Side-chain swaps in a minibinder against a DUF465 protein

The target was a DUF465 domain-containing protein from Aurantimonadaceae, or possibly one domain of it: MGEQEQAALRLEVARLRQDHADFDAAIEAMEAMGSDRLRVQRMKKKKLAIKDRLQDLEDQIIPDISA

The starting design was an 86-residue minibinder: SSKKRKLSKEEIIEVGDETDFSAAFIFKLAKKLRKEGDPRADYLDELIAKVKKIGEEGVREGELDVDEFRKPIRAFLKILREVKAR

The predicted pose of the binder on its target:
């Protein structure tokens, strides 16, 4: 049916949301510690890639209408 | 023991990025644990120093022992999992 695929998608989205939050917190610490601006910029690009992946997966999730 | 390998130009950039990122990530956990009075904060400070030493030397010399670079990062991740499980 697709319930197992949908459950896997929801788990991956949850994992990527945590990764994005961790990345965001680490980038903030890098800035506070005075890390090189180009390094910070490259990490921000990696954070955006996680966000793009999230959007792609979220677009594949069928809303839970049974609630 | 001396399993250093030469780094490509791209790998040197990646090692520098990972050094700063990991040090910052470990620093945030160390700050949290120090505020809570957890003595592992001092150990995390040691891990920051190791990551920075090995990573910065790798960038400077263009050679890295990947296993030795990863050890302090794995030790940090173990503590992070323990803290999250509380």
């Amino acid at each position: 049916m697709g319930e197992q695929e949908q459950a896997a998608l929801r788990l991956e989205v949850a994992r990527l949301r945590q990764d994005h939050a961790d990345f965001d917190a680490a980038i903030e610490a890098m800035e506070a510690m005075g890390s090189d601006r180009l390094r910070v910029q490259r990490m921000k690009k990696k954070k955006l890639a996680i966000k793009d992946r999230l959007q792609d997966l979220e677009d594949q999730i069928i809303p839970d209408i049974s609630a | 023991s001396s399993k250093k390998r030469k780094l490509s130009k791209e790998e040197i950039i990646e090692v520098g990025d990972e050094t700063d990122f990991s040090a910052a990530f470990i620093f945030k956990l160390a700050k949290k644990l120090r505020k809570e009075g957890d003595p592992r904060a001092d150990y995390l400070d040691e891990l920051i120093a190791k990551v920075k030493k090995i990573g910065e030397e790798g960038v400077r010399e263009g050679e890295l022992d990947v296993d030795e670079f990863r050890k302090p990062i794995r030790a940090f991740l173990k503590i992070l999992r323990e803290v999250k499980a509380r």

The site was a mostly helical surface of the target. Its nonpolar part combined the small side chains of Ala25, Ala26 and Ala29 with the larger Phe23, Met30, Met33 and Met43, while Asp22, Arg39 and Arg42 supplied charges. The binder met this surface mainly with its first helix. Binder Phe21, Ala24, Phe25, Phe27 and Lys28 lay against the nonpolar residues, and binder Asp17 and Asp20 formed salt bridges with target Arg42 and Arg39, respectively. Binder Ile13 also rested on Arg42, and Lys84, from the binder's third helix, paired with target Asp22.

All structures were computed rather than measured, as was every verdict on whether a swap helped binding, hurt it or left it alone. Each candidate was made from the current lead, meaning the best design so far, and compared with it.

The first candidate changed binder alanine 24 to arginine, and computed binding went down. Ala24 had sat against target Ala29 and Met30. The variant could not be placed on the target with confidence, so its contacts were unknown, but a long, charged side chain was probably a poor replacement for a methyl group among nonpolar neighbours. The starting design remained the lead.

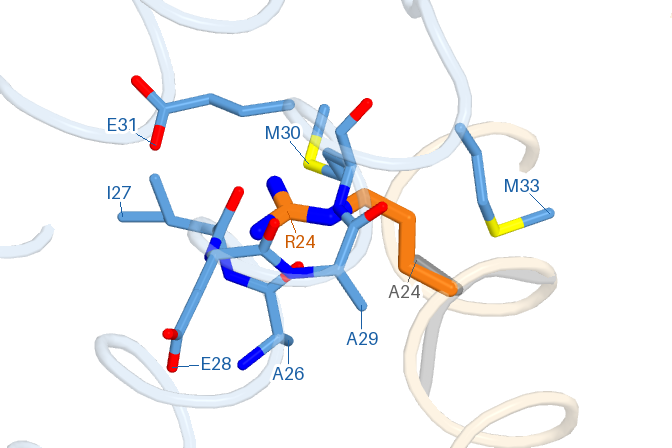
Alanine 24 to arginine, overlaid on the lead's pose, with the old side chain in gray, the new one in orange and target residues, including Ala26, Ala29 and Met30, in blue. Only one of the repeated predictions is pictured each time, with dashes for its possible hydrogen bonds; the description keeps to bonds found in a majority of the models.

The next candidate combined three first-helix swaps: glycine 16 to glutamate, aspartate 17 to lysine and lysine 28 to tyrosine. Together they were predicted to destabilize the complex, and none was kept. In the lead, Gly16 had grazed target Arg39, Asp17 had contacted Arg42 and Met43, and Lys28 had lain over Ala25 and Ala29. No reliable pose emerged. Putting a positive charge where an acid had paired with Arg42 was a plausible cause, although the loss could not be assigned to any one swap.

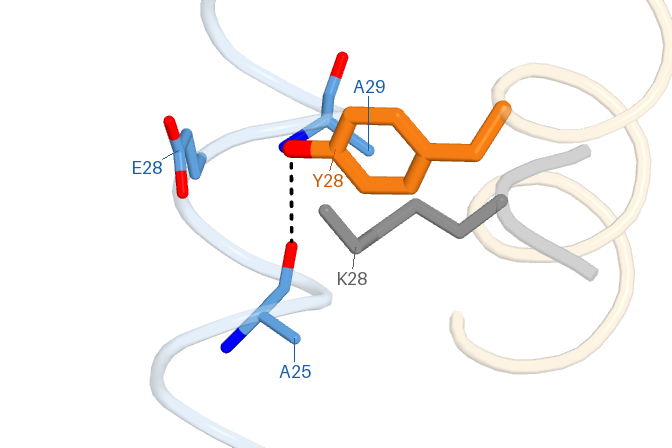
Lysine 28 to tyrosine, with target Ala25, Glu28 and Ala29.

Swapping lysine 28 to phenylalanine lowered computed binding. A nonpolar ring might seem a natural partner for target Ala25 and Ala29, which the lysine had covered, yet the modelled complex was uncertain. One possible reading was that a broad, rigid ring fitted this spot less well than a flexible chain.

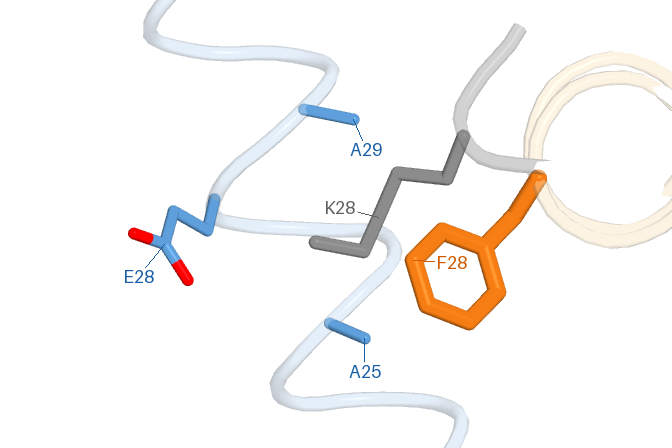
Lysine 28 to phenylalanine, beside target Ala25, Glu28 and Ala29.

With glycine 16 changed to tyrosine, computed binding fell. Gly16 had only brushed target Arg39, and the tyrosine variant gave no trustworthy arrangement to inspect. Because glycine has no side chain, it may have let the helix approach the target more closely than a ring would allow.

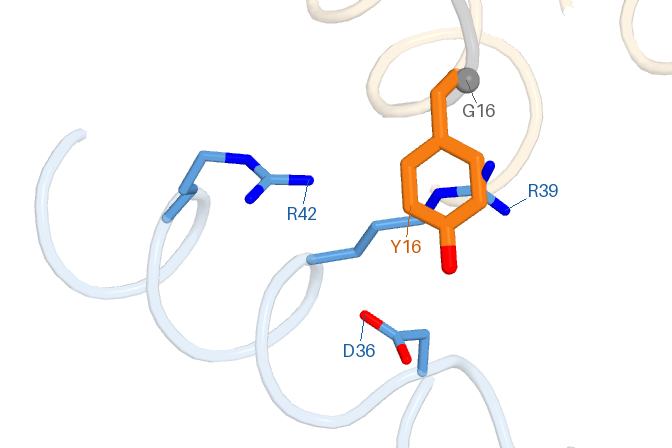
Glycine 16 to tyrosine, overlaid on the lead's pose near target Asp36, Arg39 and Arg42.

Changing lysine 28 to leucine sent computed binding sharply up, and this candidate became the current lead. Where the lysine had touched target Ala25 and Ala29, Leu28 lay against Ala25 and Ala26. Binder Ala24 also shifted, from target Ala29 and Met30 to Ala26, and binder Lys84 lost its salt bridge to Asp22. A large gain despite that loss suggested that leucine suited the alanine patch well. It could cover the methyl groups without the charge of lysine or the rigid bulk of phenylalanine, and it is also a good helix former.

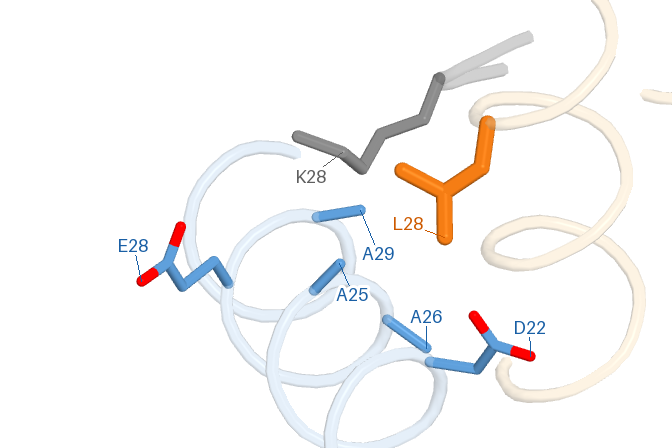
Lysine 28 to leucine, with target Ala25, Ala26 and Ala29 among the residues drawn.

On the Leu28 lead, alanine 24 to arginine was tried again and was predicted to destabilize the complex severely. Ala24 now rested on target Ala26, but the arginine variant once more lacked a dependable pose. A loss in both backgrounds strengthened the inference that this position had little tolerance for a large, charged residue.

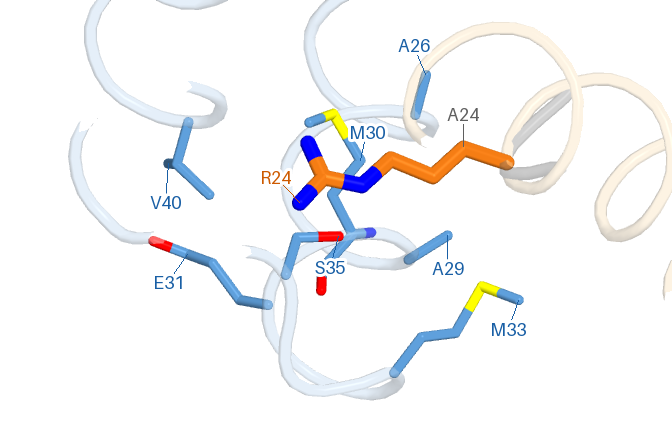
Alanine 24 to arginine, superimposed on the Leu28 lead's pose near target Ala26, Ala29, Met30 and Met33.

Another candidate carried aspartate 17 to tryptophan, alanine 23 to tryptophan and isoleucine 48 to phenylalanine. Computed binding dropped steeply, and the set was discarded. Binder Asp17 had formed the salt bridge to target Arg42, binder Ala23 had been just within reach of Met33, and Ile48, in the binder's second helix, had made no consistent contact with the target. With three enlarged side chains and no clear structure, the lost charge pair could not be separated from crowding at the interface or within the binder.

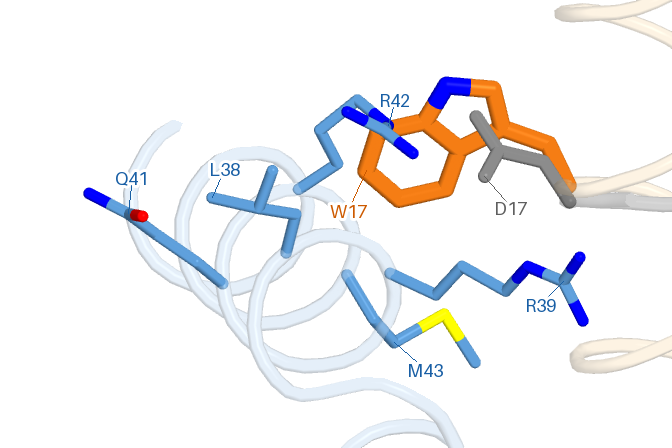
Aspartate 17 to tryptophan, overlaid on the lead's pose beside target Arg39, Arg42 and Met43.

The single swap of alanine 23 to leucine took computed binding far down. Ala23 had made only glancing contact with target Met33, and the variant's placement was unresolved, so the contacts did not explain a loss this large. Adding nonpolar bulk near a methionine was evidently no guarantee of a predicted gain.

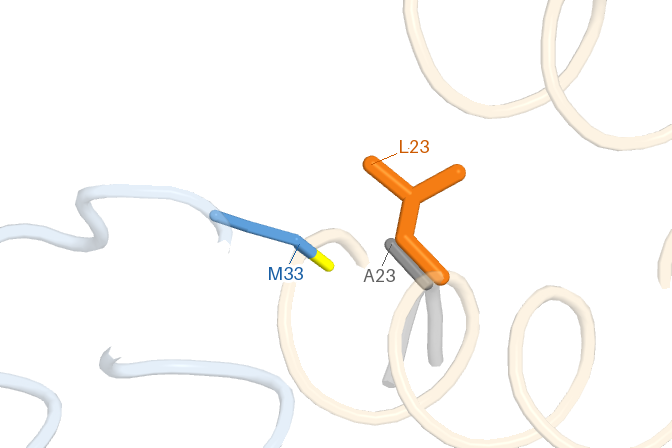
Alanine 23 to leucine, with target Met33.

Aspartate 17 to tryptophan was then tested alone, and it strongly destabilized the predicted complex. No convincing pose was found, but tryptophan could not have replaced the negative charge that Asp17 had offered target Arg42. This swap was therefore enough for a large loss without its earlier companions, probably through the missing salt bridge, the added bulk or both.

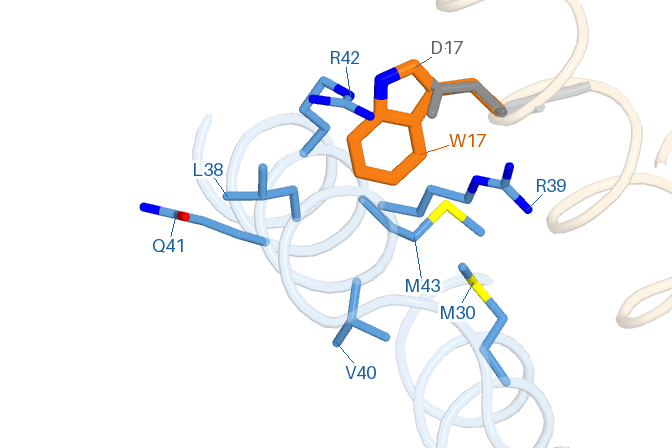
Aspartate 17 to tryptophan as a single swap, laid over the lead's pose near target Met30, Arg39, Arg42 and Met43.

When leucine 28 was changed to arginine, computed binding went down by a wide margin. Arg28 still touched target Ala25 but gave up leucine's contact with Ala26, while binder Ala24 moved from Ala26 back to Ala29 and Met30. The arrangement resembled the one seen with lysine, which supported the idea that a long, positive side chain was a poor match for the alanine patch. Leu28 stayed.

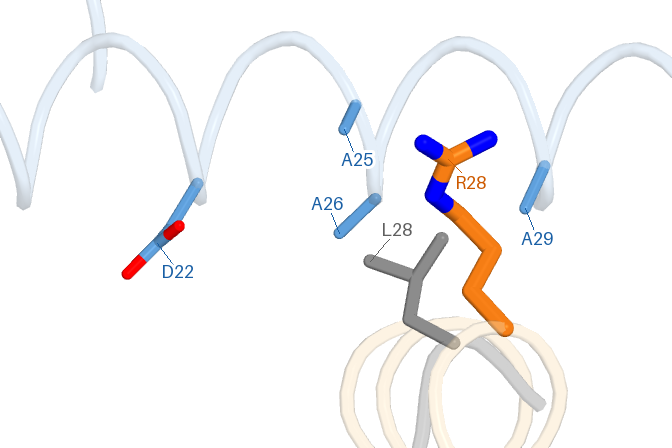
Leucine 28 to arginine, with target Asp22, Ala25, Ala26 and Ala29.

Glycine 16 to tyrosine, isoleucine 48 to phenylalanine and lysine 52 to glutamate came as a group, and computed binding was much lower. None of these binder positions had contributed much direct contact: Gly16 had skimmed target Arg39 and, in the second helix, Lys52 had skimmed Met33 while Ile48 had no lasting partner on the target. The model settled on no reliable complex. Tyr16 had already been unfavorable alone, but the effects of the other two swaps remained unknown.

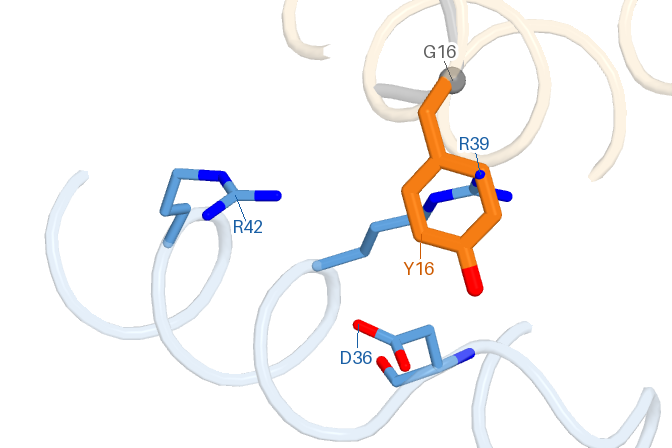
Glycine 16 to tyrosine, superimposed on the Leu28 lead's pose with target Asp36, Arg39 and Arg42.

A candidate with only glycine 16 to tryptophan was predicted to bind far more weakly than the current lead. In place of the light touch between Gly16 and target Arg39, there was no well-defined interface to examine. As with tyrosine, the likeliest explanation was a lack of room for a ring.

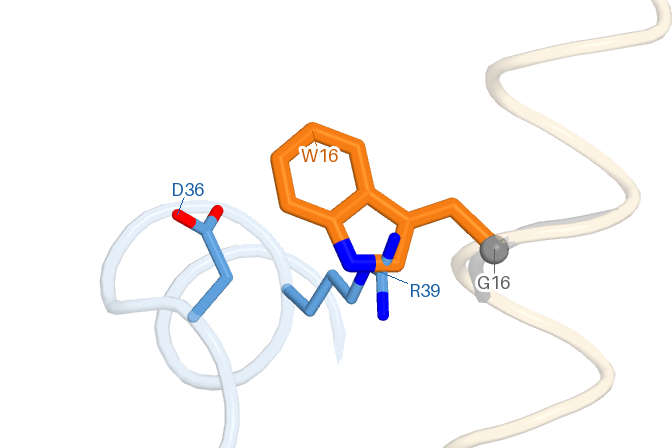
Glycine 16 to tryptophan, overlaid on the lead's pose near target Asp36 and Arg39.

The next candidate joined isoleucine 13 to valine, phenylalanine 25 to arginine and phenylalanine 27 to tryptophan. Computed binding went up, and all three swaps passed into the new lead. Val13 sat against target Arg42, which Ile13 had scarcely reached in the previous lead. Trp27 kept that lead's contact between Phe27 and target Ala29 and extended to Met33, and binder Ala24 returned from Ala26 to Ala29 and Met30.

Position 25, by contrast, lost contact. Phe25 had lain against target Asp22, Phe23, Ala26 and Met43, whereas Arg25 merely grazed Ala26. The wider ring of Trp27 may have helped to compensate, since aromatic faces pair well with methionine, but the gain could be credited only to the group.

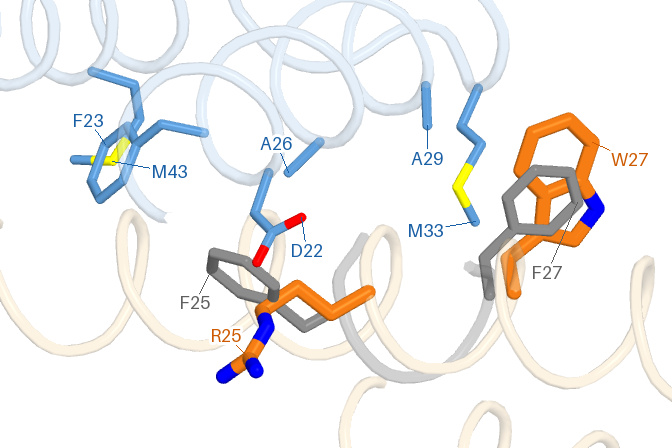
Phenylalanine 25 to arginine and phenylalanine 27 to tryptophan, with target Asp22, Phe23, Ala26, Ala29, Met33 and Met43.

In the binder's third helix, lysine 84 to arginine was predicted to stabilize the complex and was carried forward. Lys84 had been in only marginal contact with target Asp22. Arg84 formed a salt bridge with it and also leaned on target Gln18, and binder Arg25 now made its own salt bridge to Asp22. Since the swap preserved charge, the benefit probably came from geometry: arginine reaches slightly farther than lysine, and its flat guanidinium group pairs well with a carboxylate.

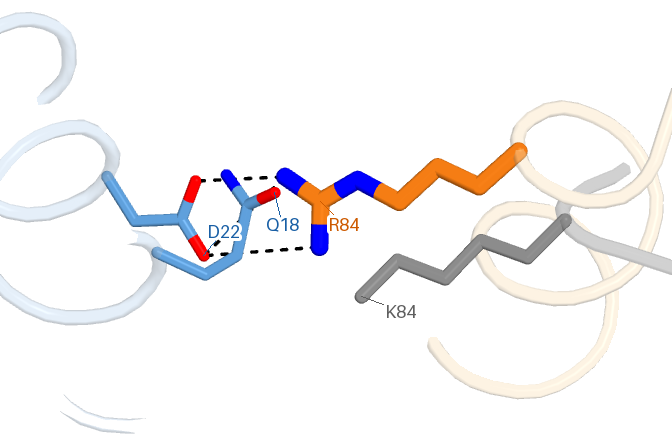
Lysine 84 to arginine, with target Gln18 and Asp22.

Glycine 16 to valine, made on the Arg84 lead, cut computed binding heavily. Val16 made only faint contact with target Arg39 and Arg42, but its neighbours rearranged. Binder Asp17 left target Met43 and gained a salt bridge to Lys46, while binder Asp20 lost its hydrogen bond and packing with Ser35 and touched Met30 instead. Even a modest side chain here seemed to push the helix out of its preferred seat, and a new salt bridge did not make up for it.

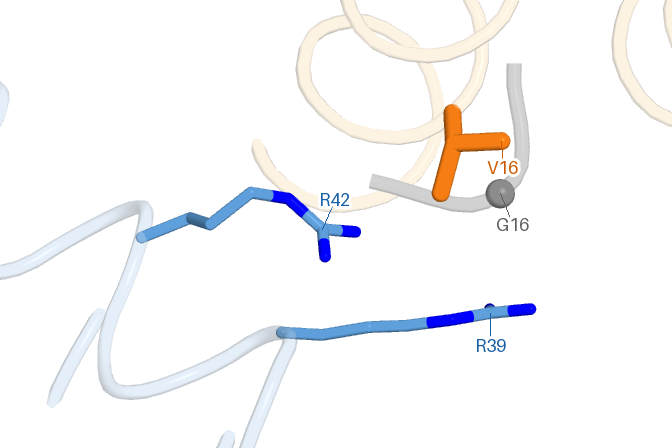
Glycine 16 to valine, beside target Arg39 and Arg42.

Changing valine 13 back to isoleucine left computed binding essentially unchanged, so the lead kept Val13. Both branched side chains rested on target Arg42. The extra carbon appeared to matter little, which hinted that the earlier three-swap gain had owed more to position 25, position 27 or both.

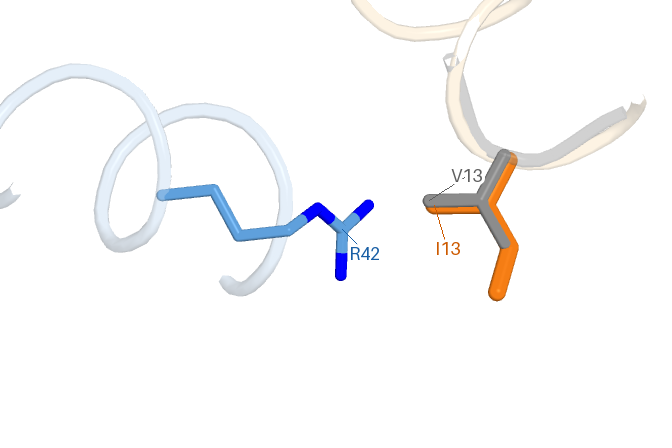
Valine 13 to isoleucine, with target Arg42.

The best design overall carried Val13, Arg25, Trp27, Leu28 and Arg84. It had a confidently modelled interface and was predicted to bind far better than the start. Its sequence was: SSKKRKLSKEEIVEVGDETDFSAARIWLLAKKLRKEGDPRADYLDELIAKVKKIGEEGVREGELDVDEFRKPIRAFLKILREVRAR

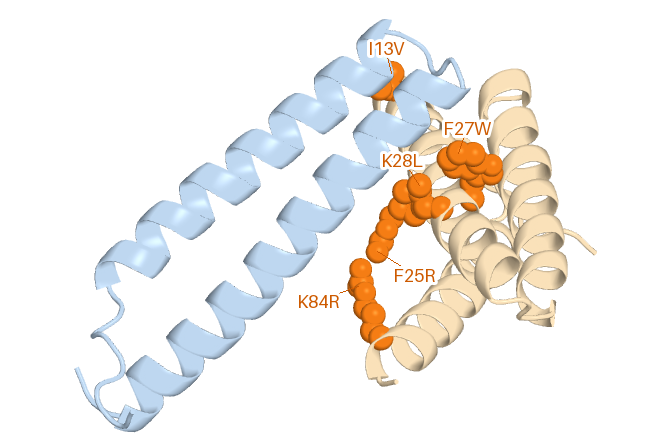
The whole final complex, with the target in pale blue, the binder in pale orange and the side chains that differ from the start as orange spheres.

Taken together, the predictions favored a binder helix with a nonpolar centre and complementary charges on either side. In the centre, binder Phe21, which was never varied, lay against target Phe23, Ala26, Met30 and Met43, and the small Ala24 fitted against Ala29 and Met30. Position 28 did best with leucine, an uncharged, medium-sized side chain that finally covered target Ala25 and Ala29. An aromatic residue at 27 spanned Ala29 and Met33, although tryptophan was never tested there alone.

On one side, the favored design held acids at binder positions 17 and 20 for target Arg42 and Arg39, with Asp20 also hydrogen bonding to Ser35, and either valine or isoleucine served at 13. On the other, binder arginines at 25 and 84 met target Asp22, with the clearer evidence for Arg84. The predictions argued against replacing Gly16, against leucine at 23 or arginine at 24, against trading Asp17 for a bulky neutral residue, and against positive or aromatic side chains at 28.